Biochemist: The target is an AlpA family phage regulatory protein from the Alteromonas/Salinimonas group: MQSSISILKQCEVLEITRQSSTTLWRQVKAGTFSPPIQIGAKATGYIKDEVNAVLTARSIGMPEKELKALVKKLVAQRKERANRLLETIAA

The starting nanobody, numbered sequentially, is: QVQLQESGGGLVQAGGSLRLSCAASGNTKRILVMGWYRQAPGKERELVASIFVFGATNYADSVKGRFTISRDNAKNTVYLQMNSLKPEDTAVYYCAASLGFIDYGQLSRPSKYDYWGQGTQVTVSS

Structural biologist: Every structure and binding outcome here is a computer prediction, not a measurement.

Biochemist: In the nanobody's CDR3, the backbone of Lys112 hydrogen-bonds to target Arg18. Lys112Glu: good idea or bad idea for binding?

Structural biologist: Bad idea; predicted binding drops sharply, and the mutant cannot be placed reliably. An acid near arginine sounds attractive, so that contact doesn't explain the loss.

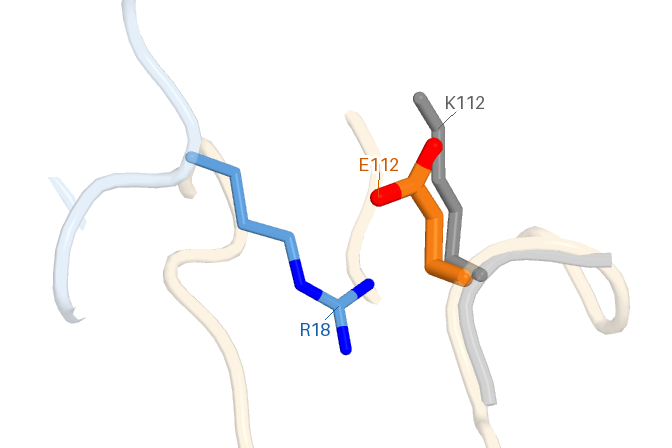
Lys112Glu overlaid on the parent's pose near target Arg18, with the old side chain gray, the new orange and target residues blue. Only one of the repeated predictions is pictured each time, with dashes for its possible hydrogen bonds; the text counts only contacts that most of the models share.

Biochemist: Leu32 in CDR1 rests against target Ile16. Which direction does affinity move with Leu32Ile?

Structural biologist: Upward, in the prediction, making this the parent sequence. Ile32 still meets Ile16, and binder Phe101 gains contact with target Thr17. The different branching may subtly improve the fit.

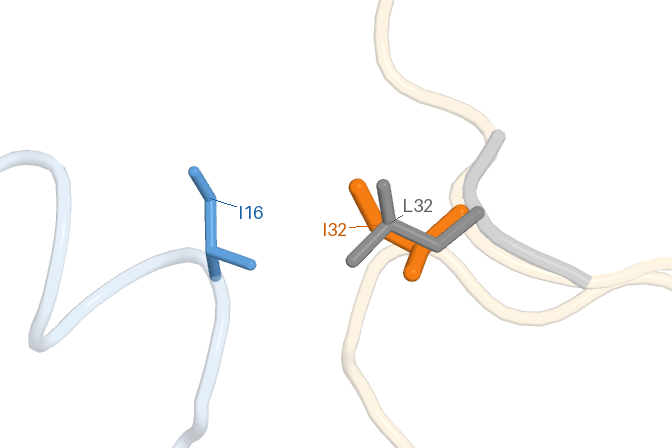
Leu32Ile beside target Ile16.

Biochemist: Is Arg30Asn + Gly100Ala + Gly105Pro expected to enhance or reduce affinity? Arg30 in CDR1 salt-bridges target Glu15; in CDR3, Gly100 grazes target Glu15, Ile16 and Arg18, while Gly105 has no lasting contact.

Structural biologist: Expected to enhance it, and all three carry forward. The bridge and the Phe101 contact with target Thr17 disappear, but Ala100 packs against Arg18. Pro105 makes no stable contact and might stiffen the loop. No single substitution can take the credit.

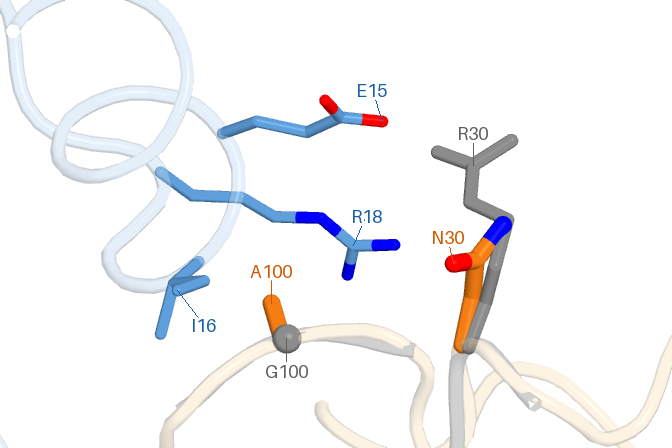
Gly100Ala and Arg30Asn with target Glu15, Ile16 and Arg18.

Biochemist: In CDR3, Leu99 brushes target Glu15 and Arg18, and Ala100 meets Arg18. Binder Tyr104 covers target Ser59, Ile60 and Gly61, with a backbone hydrogen bond to Arg58. Is Leu99Thr + Ala100Ile + Tyr104Met a good idea?

Structural biologist: A bad one; computed binding falls steeply. Ile100 and Met104 keep the packing, but Thr99 disengages, the backbone bond goes, and binder Asp114 loses its salt bridge to Arg18. Those polar losses may be responsible.

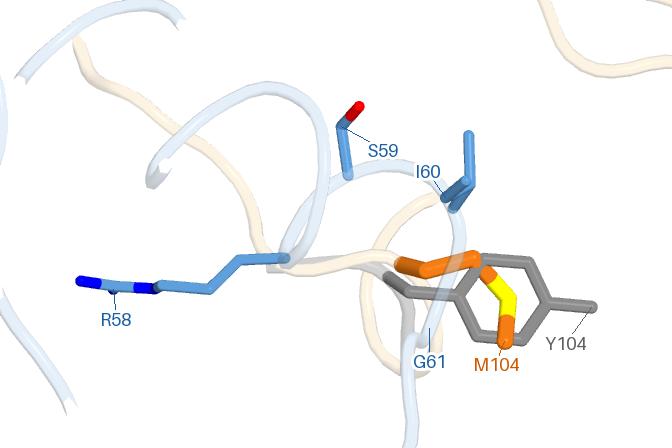
Tyr104Met with target Arg58, Ser59, Ile60 and Gly61.

Biochemist: Phe54 in CDR2 lies against the target's helical Asn52, Leu55 and Thr56, and Asp114 in CDR3 pairs with target Arg18. Where does affinity go with Phe54Lys + Asp114Leu?

Structural biologist: Far downward, by prediction, with no dependable bound arrangement. Putting charge against leucine, removing the salt bridge, or both could be to blame.

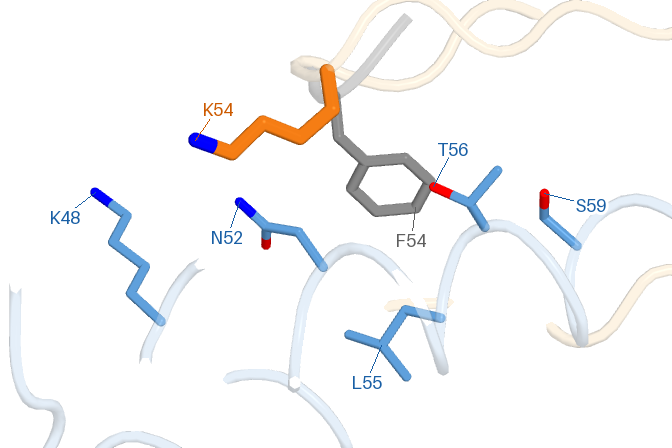
Phe54Lys overlaid on the parent's pose near target Asn52, Leu55 and Thr56.

Biochemist: Should Lys29Ser + Ala100Gly + Tyr113Trp be enhancing or reducing? Binder Ala100 contacts target Arg18; Lys29 in CDR1 and Tyr113 in CDR3 have no steady target partner.

Structural biologist: Expected to be neither, so the parent sequence stays. Ser29 and Trp113 remain unengaged, and Gly100 only skims target Ile16 and Arg18. Alanine's methyl seems dispensable in this combination.

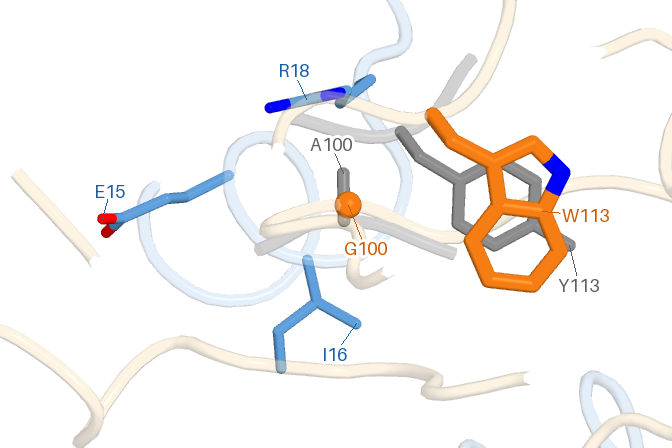
Ala100Gly and Tyr113Trp with target Glu15, Ile16 and Arg18.

Biochemist: Tyr104His alone, where the binder's ring covers target Ser59 through Gly61: good idea or bad?

Structural biologist: Neither, really. Modelled binding holds steady, and the parent sequence stands. Histidine preserves that packing and the backbone bond to target Arg58, suggesting another flat ring can serve.

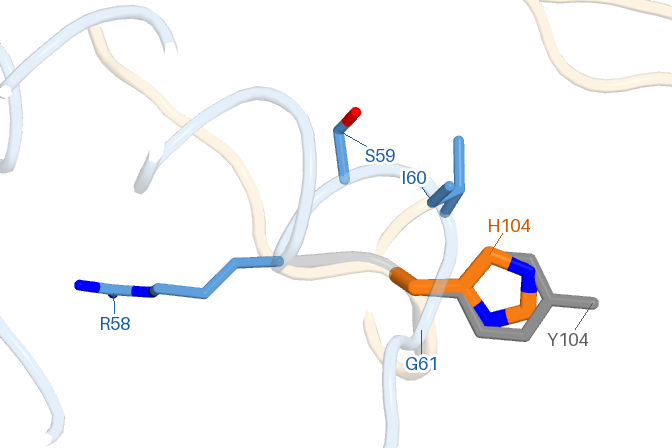
Tyr104His against target Arg58 through Gly61.

Biochemist: Binder Leu99 and Lys112 now touch target Arg18 only lightly. Which way does Leu99Phe + Lys112Leu move affinity?

Structural biologist: Sharply downward in the prediction. Both replacements still graze Arg18, so the contacts leave this unexplained.

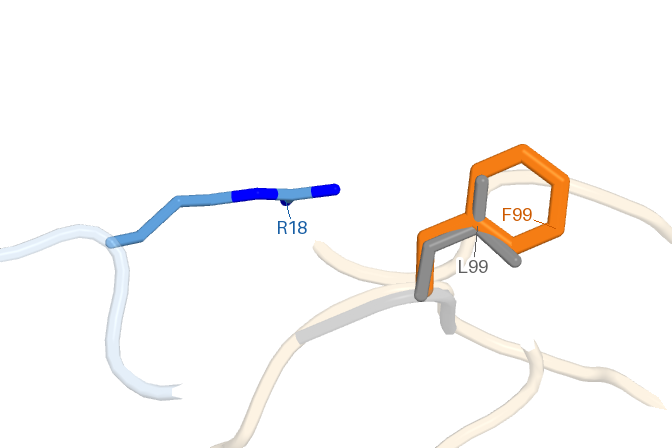
Leu99Phe near target Arg18.

Biochemist: Phe101 in CDR3 nestles among target Ile16, Leu55, Arg58 and Ser59, bonding backbone to backbone with Ile16. Is Phe101Pro expected to be enhancing or reducing?

Structural biologist: Expected to be strongly reducing, and no convincing complex emerges. Proline lacks both the aromatic ring and a backbone NH, so it probably disrupts packing and hydrogen bonding together.

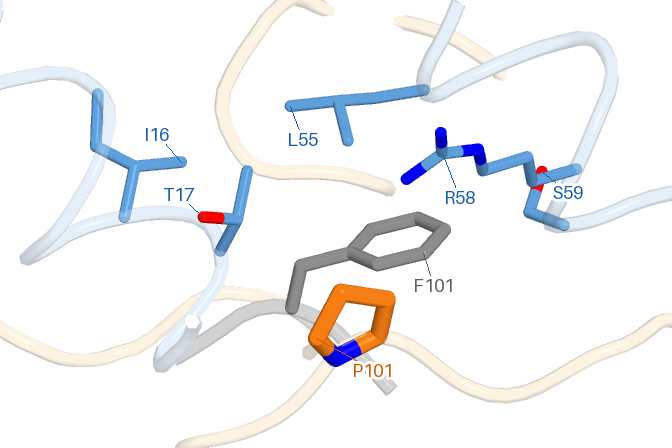
Phe101Pro with target Ile16, Leu55, Arg58 and Ser59.

Biochemist: Thr57 in CDR2 brushes target Ile60, and Asp103 in CDR3 salt-bridges target Arg58. Thr57Ile + Asp103Asn: good or bad for binding?

Structural biologist: Bad; predicted binding is much weaker. Ile57 loses touch, and Asn103 offers Arg58 only a hydrogen bond. Losing the charge pair is a plausible cause, though it isn't isolated.

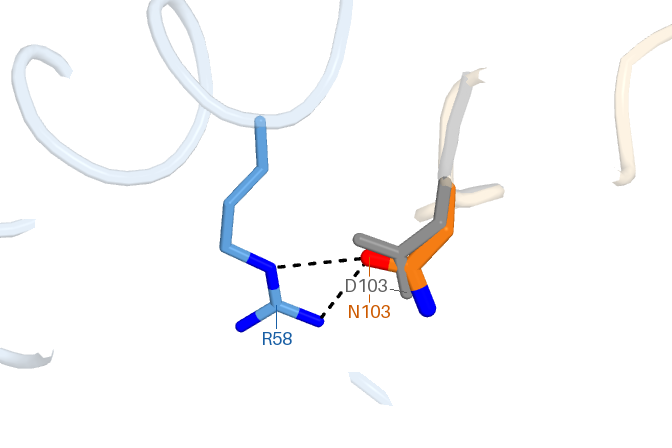
Asp103Asn beside target Arg58.

Biochemist: Binder Ile32 and Ala100 lean on target Ile16 and Arg18, respectively. Which direction does affinity take with Ile32Asp + Ala100Ile?

Structural biologist: Far downward, as computed, with no trustworthy placement. Aspartate probably suits the greasy Ile16 poorly, and isoleucine may crowd Arg18.

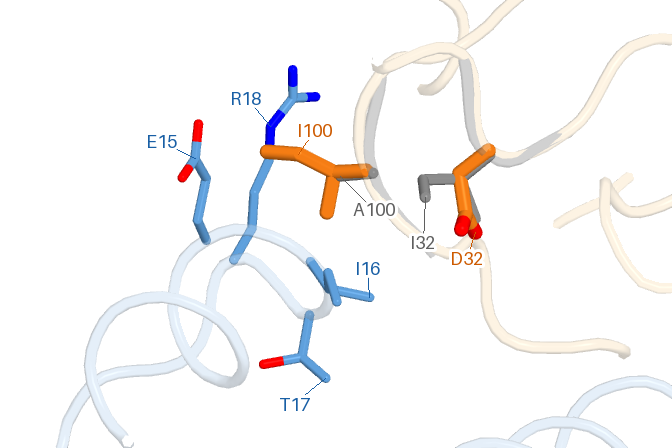
Ala100Ile and Ile32Asp overlaid on the parent's pose near target Glu15 through Arg18.

Biochemist: Binder Phe54 contacts target Asn52, Leu55 and Thr56; Ala100 meets target Arg18; Tyr104 spans target Arg58 through Gly61. Is Phe54Leu + Ala100Gly + Tyr104Phe enhancing or reducing?

Structural biologist: Expected to be neither, and it isn't kept. Leu54 retains only Asn52, but binder Phe52 picks up Leu55 and Thr56, perhaps compensating. Gly100 skims target Ile16 and Arg18. Phe104 keeps tyrosine's contacts, so the hydroxyl looks unnecessary.

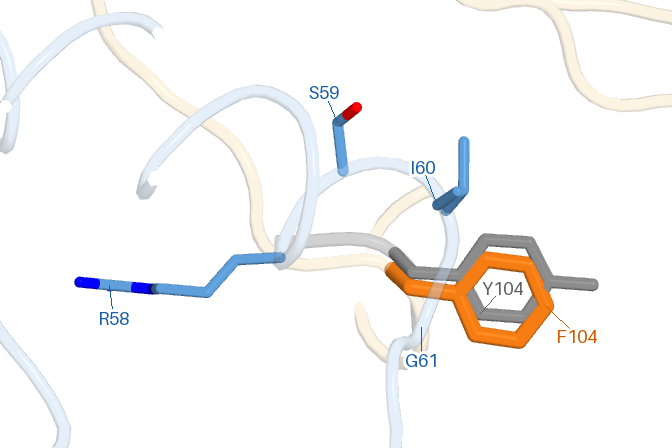
Tyr104Phe against target Arg58 through Gly61.

Biochemist: Ala56 in CDR2 grazes target Thr56 and Ser59, and Ser98 in CDR3 just reaches target Arg18. Is Ala56Leu + Ser98Gly a good idea?

Structural biologist: No; modelled binding drops heavily, and the binding geometry becomes uncertain. Leucine may not fit beside the helix, or glycine may loosen CDR3.

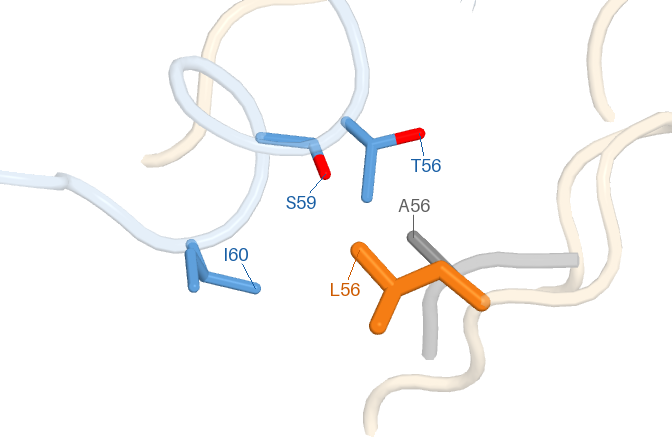
Ala56Leu with target Thr56, Ser59 and Ile60.

Biochemist: Binder Ile32 sits against target Ile16, while Tyr113 has no stable contact. Where does Ile32Tyr + Tyr113Trp send affinity?

Structural biologist: Upward, by prediction, and this becomes the parent sequence. Tyr32 keeps Ile16, Trp113 stays unengaged, and binder Phe54 trades target Asn52 for Ser59. A ring may cover Ile16 better, but neither substitution appears alone.

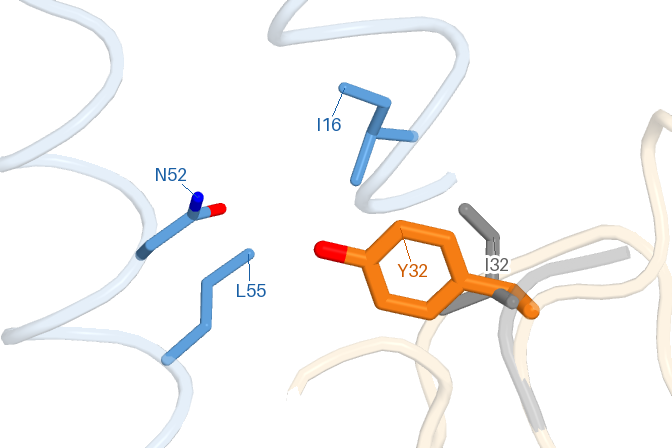
Ile32Tyr with target Ile16, Asn52 and Leu55.

Biochemist: Is Tyr32Leu + Leu99Phe + Ala100Gly expected to enhance or reduce affinity? Binder Tyr32 meets target Ile16; Leu99 brushes target Arg18, and Ala100 presses against it.

Structural biologist: Expected to reduce it greatly. Leu32 retains Ile16, Phe99 and Gly100 make only glancing contacts, and binder Phe101 loses its Ile16 packing, which may matter. Both mutants containing Leu99Phe fare badly, making it another suspect.

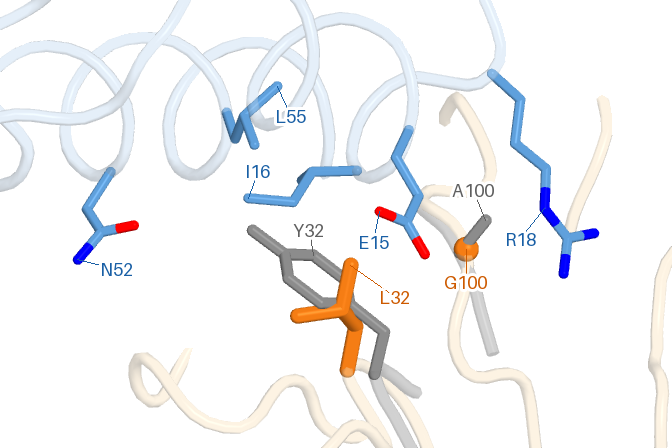
Ala100Gly and Tyr32Leu with target Ile16, Arg18 and nearby residues.

Biochemist: Asn58 in the binder's CDR2 hydrogen-bonds to the backbone of target Ser59. Asn58Asp: good idea or bad?

Structural biologist: Bad idea; predicted binding drops. Asp58 holds no lasting contact, probably because its carboxylate cannot donate a hydrogen bond to a backbone carbonyl as the amide can.

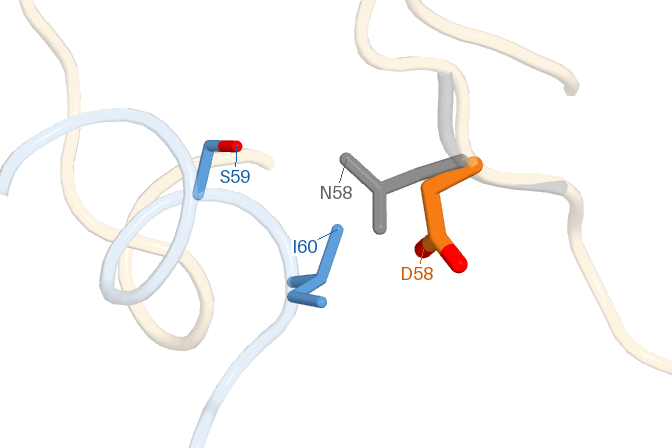
Asn58Asp near target Ser59 and Ile60.

Biochemist: Binder Phe101 sits among target Ile16, Leu55, Arg58 and Ser59. Which way does affinity move with Phe101Tyr?

Structural biologist: Steeply downward in the prediction. Tyrosine keeps those contacts and adds a hydrogen bond to the Ser59 backbone, but binder Tyr104 loses its backbone bond to Arg58. Accommodating the hydroxyl may displace the loop.

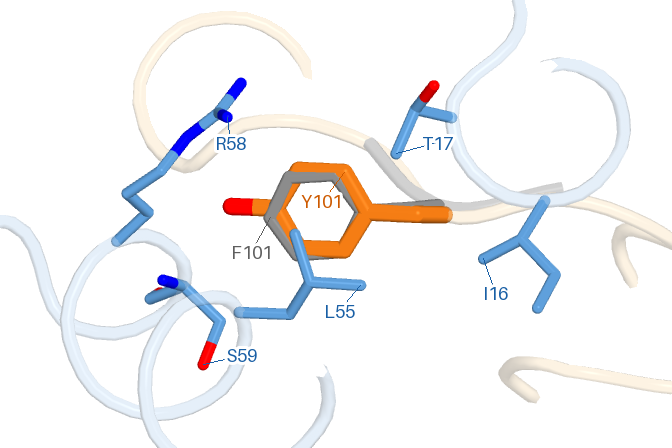
Phe101Tyr with target Ile16, Leu55, Arg58 and Ser59.

Biochemist: Which design comes out best overall?

Structural biologist: The one carrying Arg30Asn + Leu32Tyr + Gly100Ala + Gly105Pro + Tyr113Trp, with a confidently modelled interface and far better predicted binding than the start: QVQLQESGGGLVQAGGSLRLSCAASGNTKNIYVMGWYRQAPGKERELVASIFVFGATNYADSVKGRFTISRDNAKNTVYLQMNSLKPEDTAVYYCAASLAFIDYPQLSRPSKWDYWGQGTQVTVSS

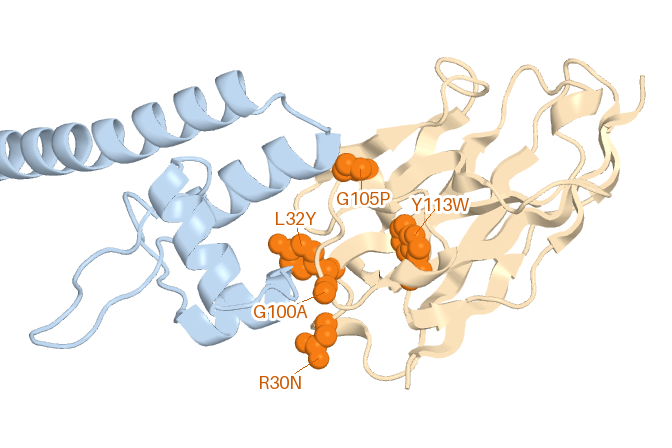
The final complex, with the target pale blue, the binder pale orange and side chains differing from the start as orange spheres.

Biochemist: So what does this target want from a binder?

Structural biologist: The predictions favor a hydrophobic center, with binder Phe101 between target Ile16 and the Leu55 to Ser59 helical stretch, and isoleucine or tyrosine at binder position 32 against Ile16. Binder position 104 suits a ring, whether tyrosine, histidine or phenylalanine; 54 suits a hydrophobic side chain, and 100 a small one.

Around that center, they favor the binder's Asn58 amide at the target's Ser59 backbone, and binder Asp103 and Asp114 paired with target Arg58 and Arg18.

In the binder, they argue against proline or tyrosine at 101 and acids at 58 or 112. Less certainly, because the substitutions come in combinations, they disfavor charge at 32 or 54, bulk at 56 or 100, neutralizing either aspartate, and replacing Leu99.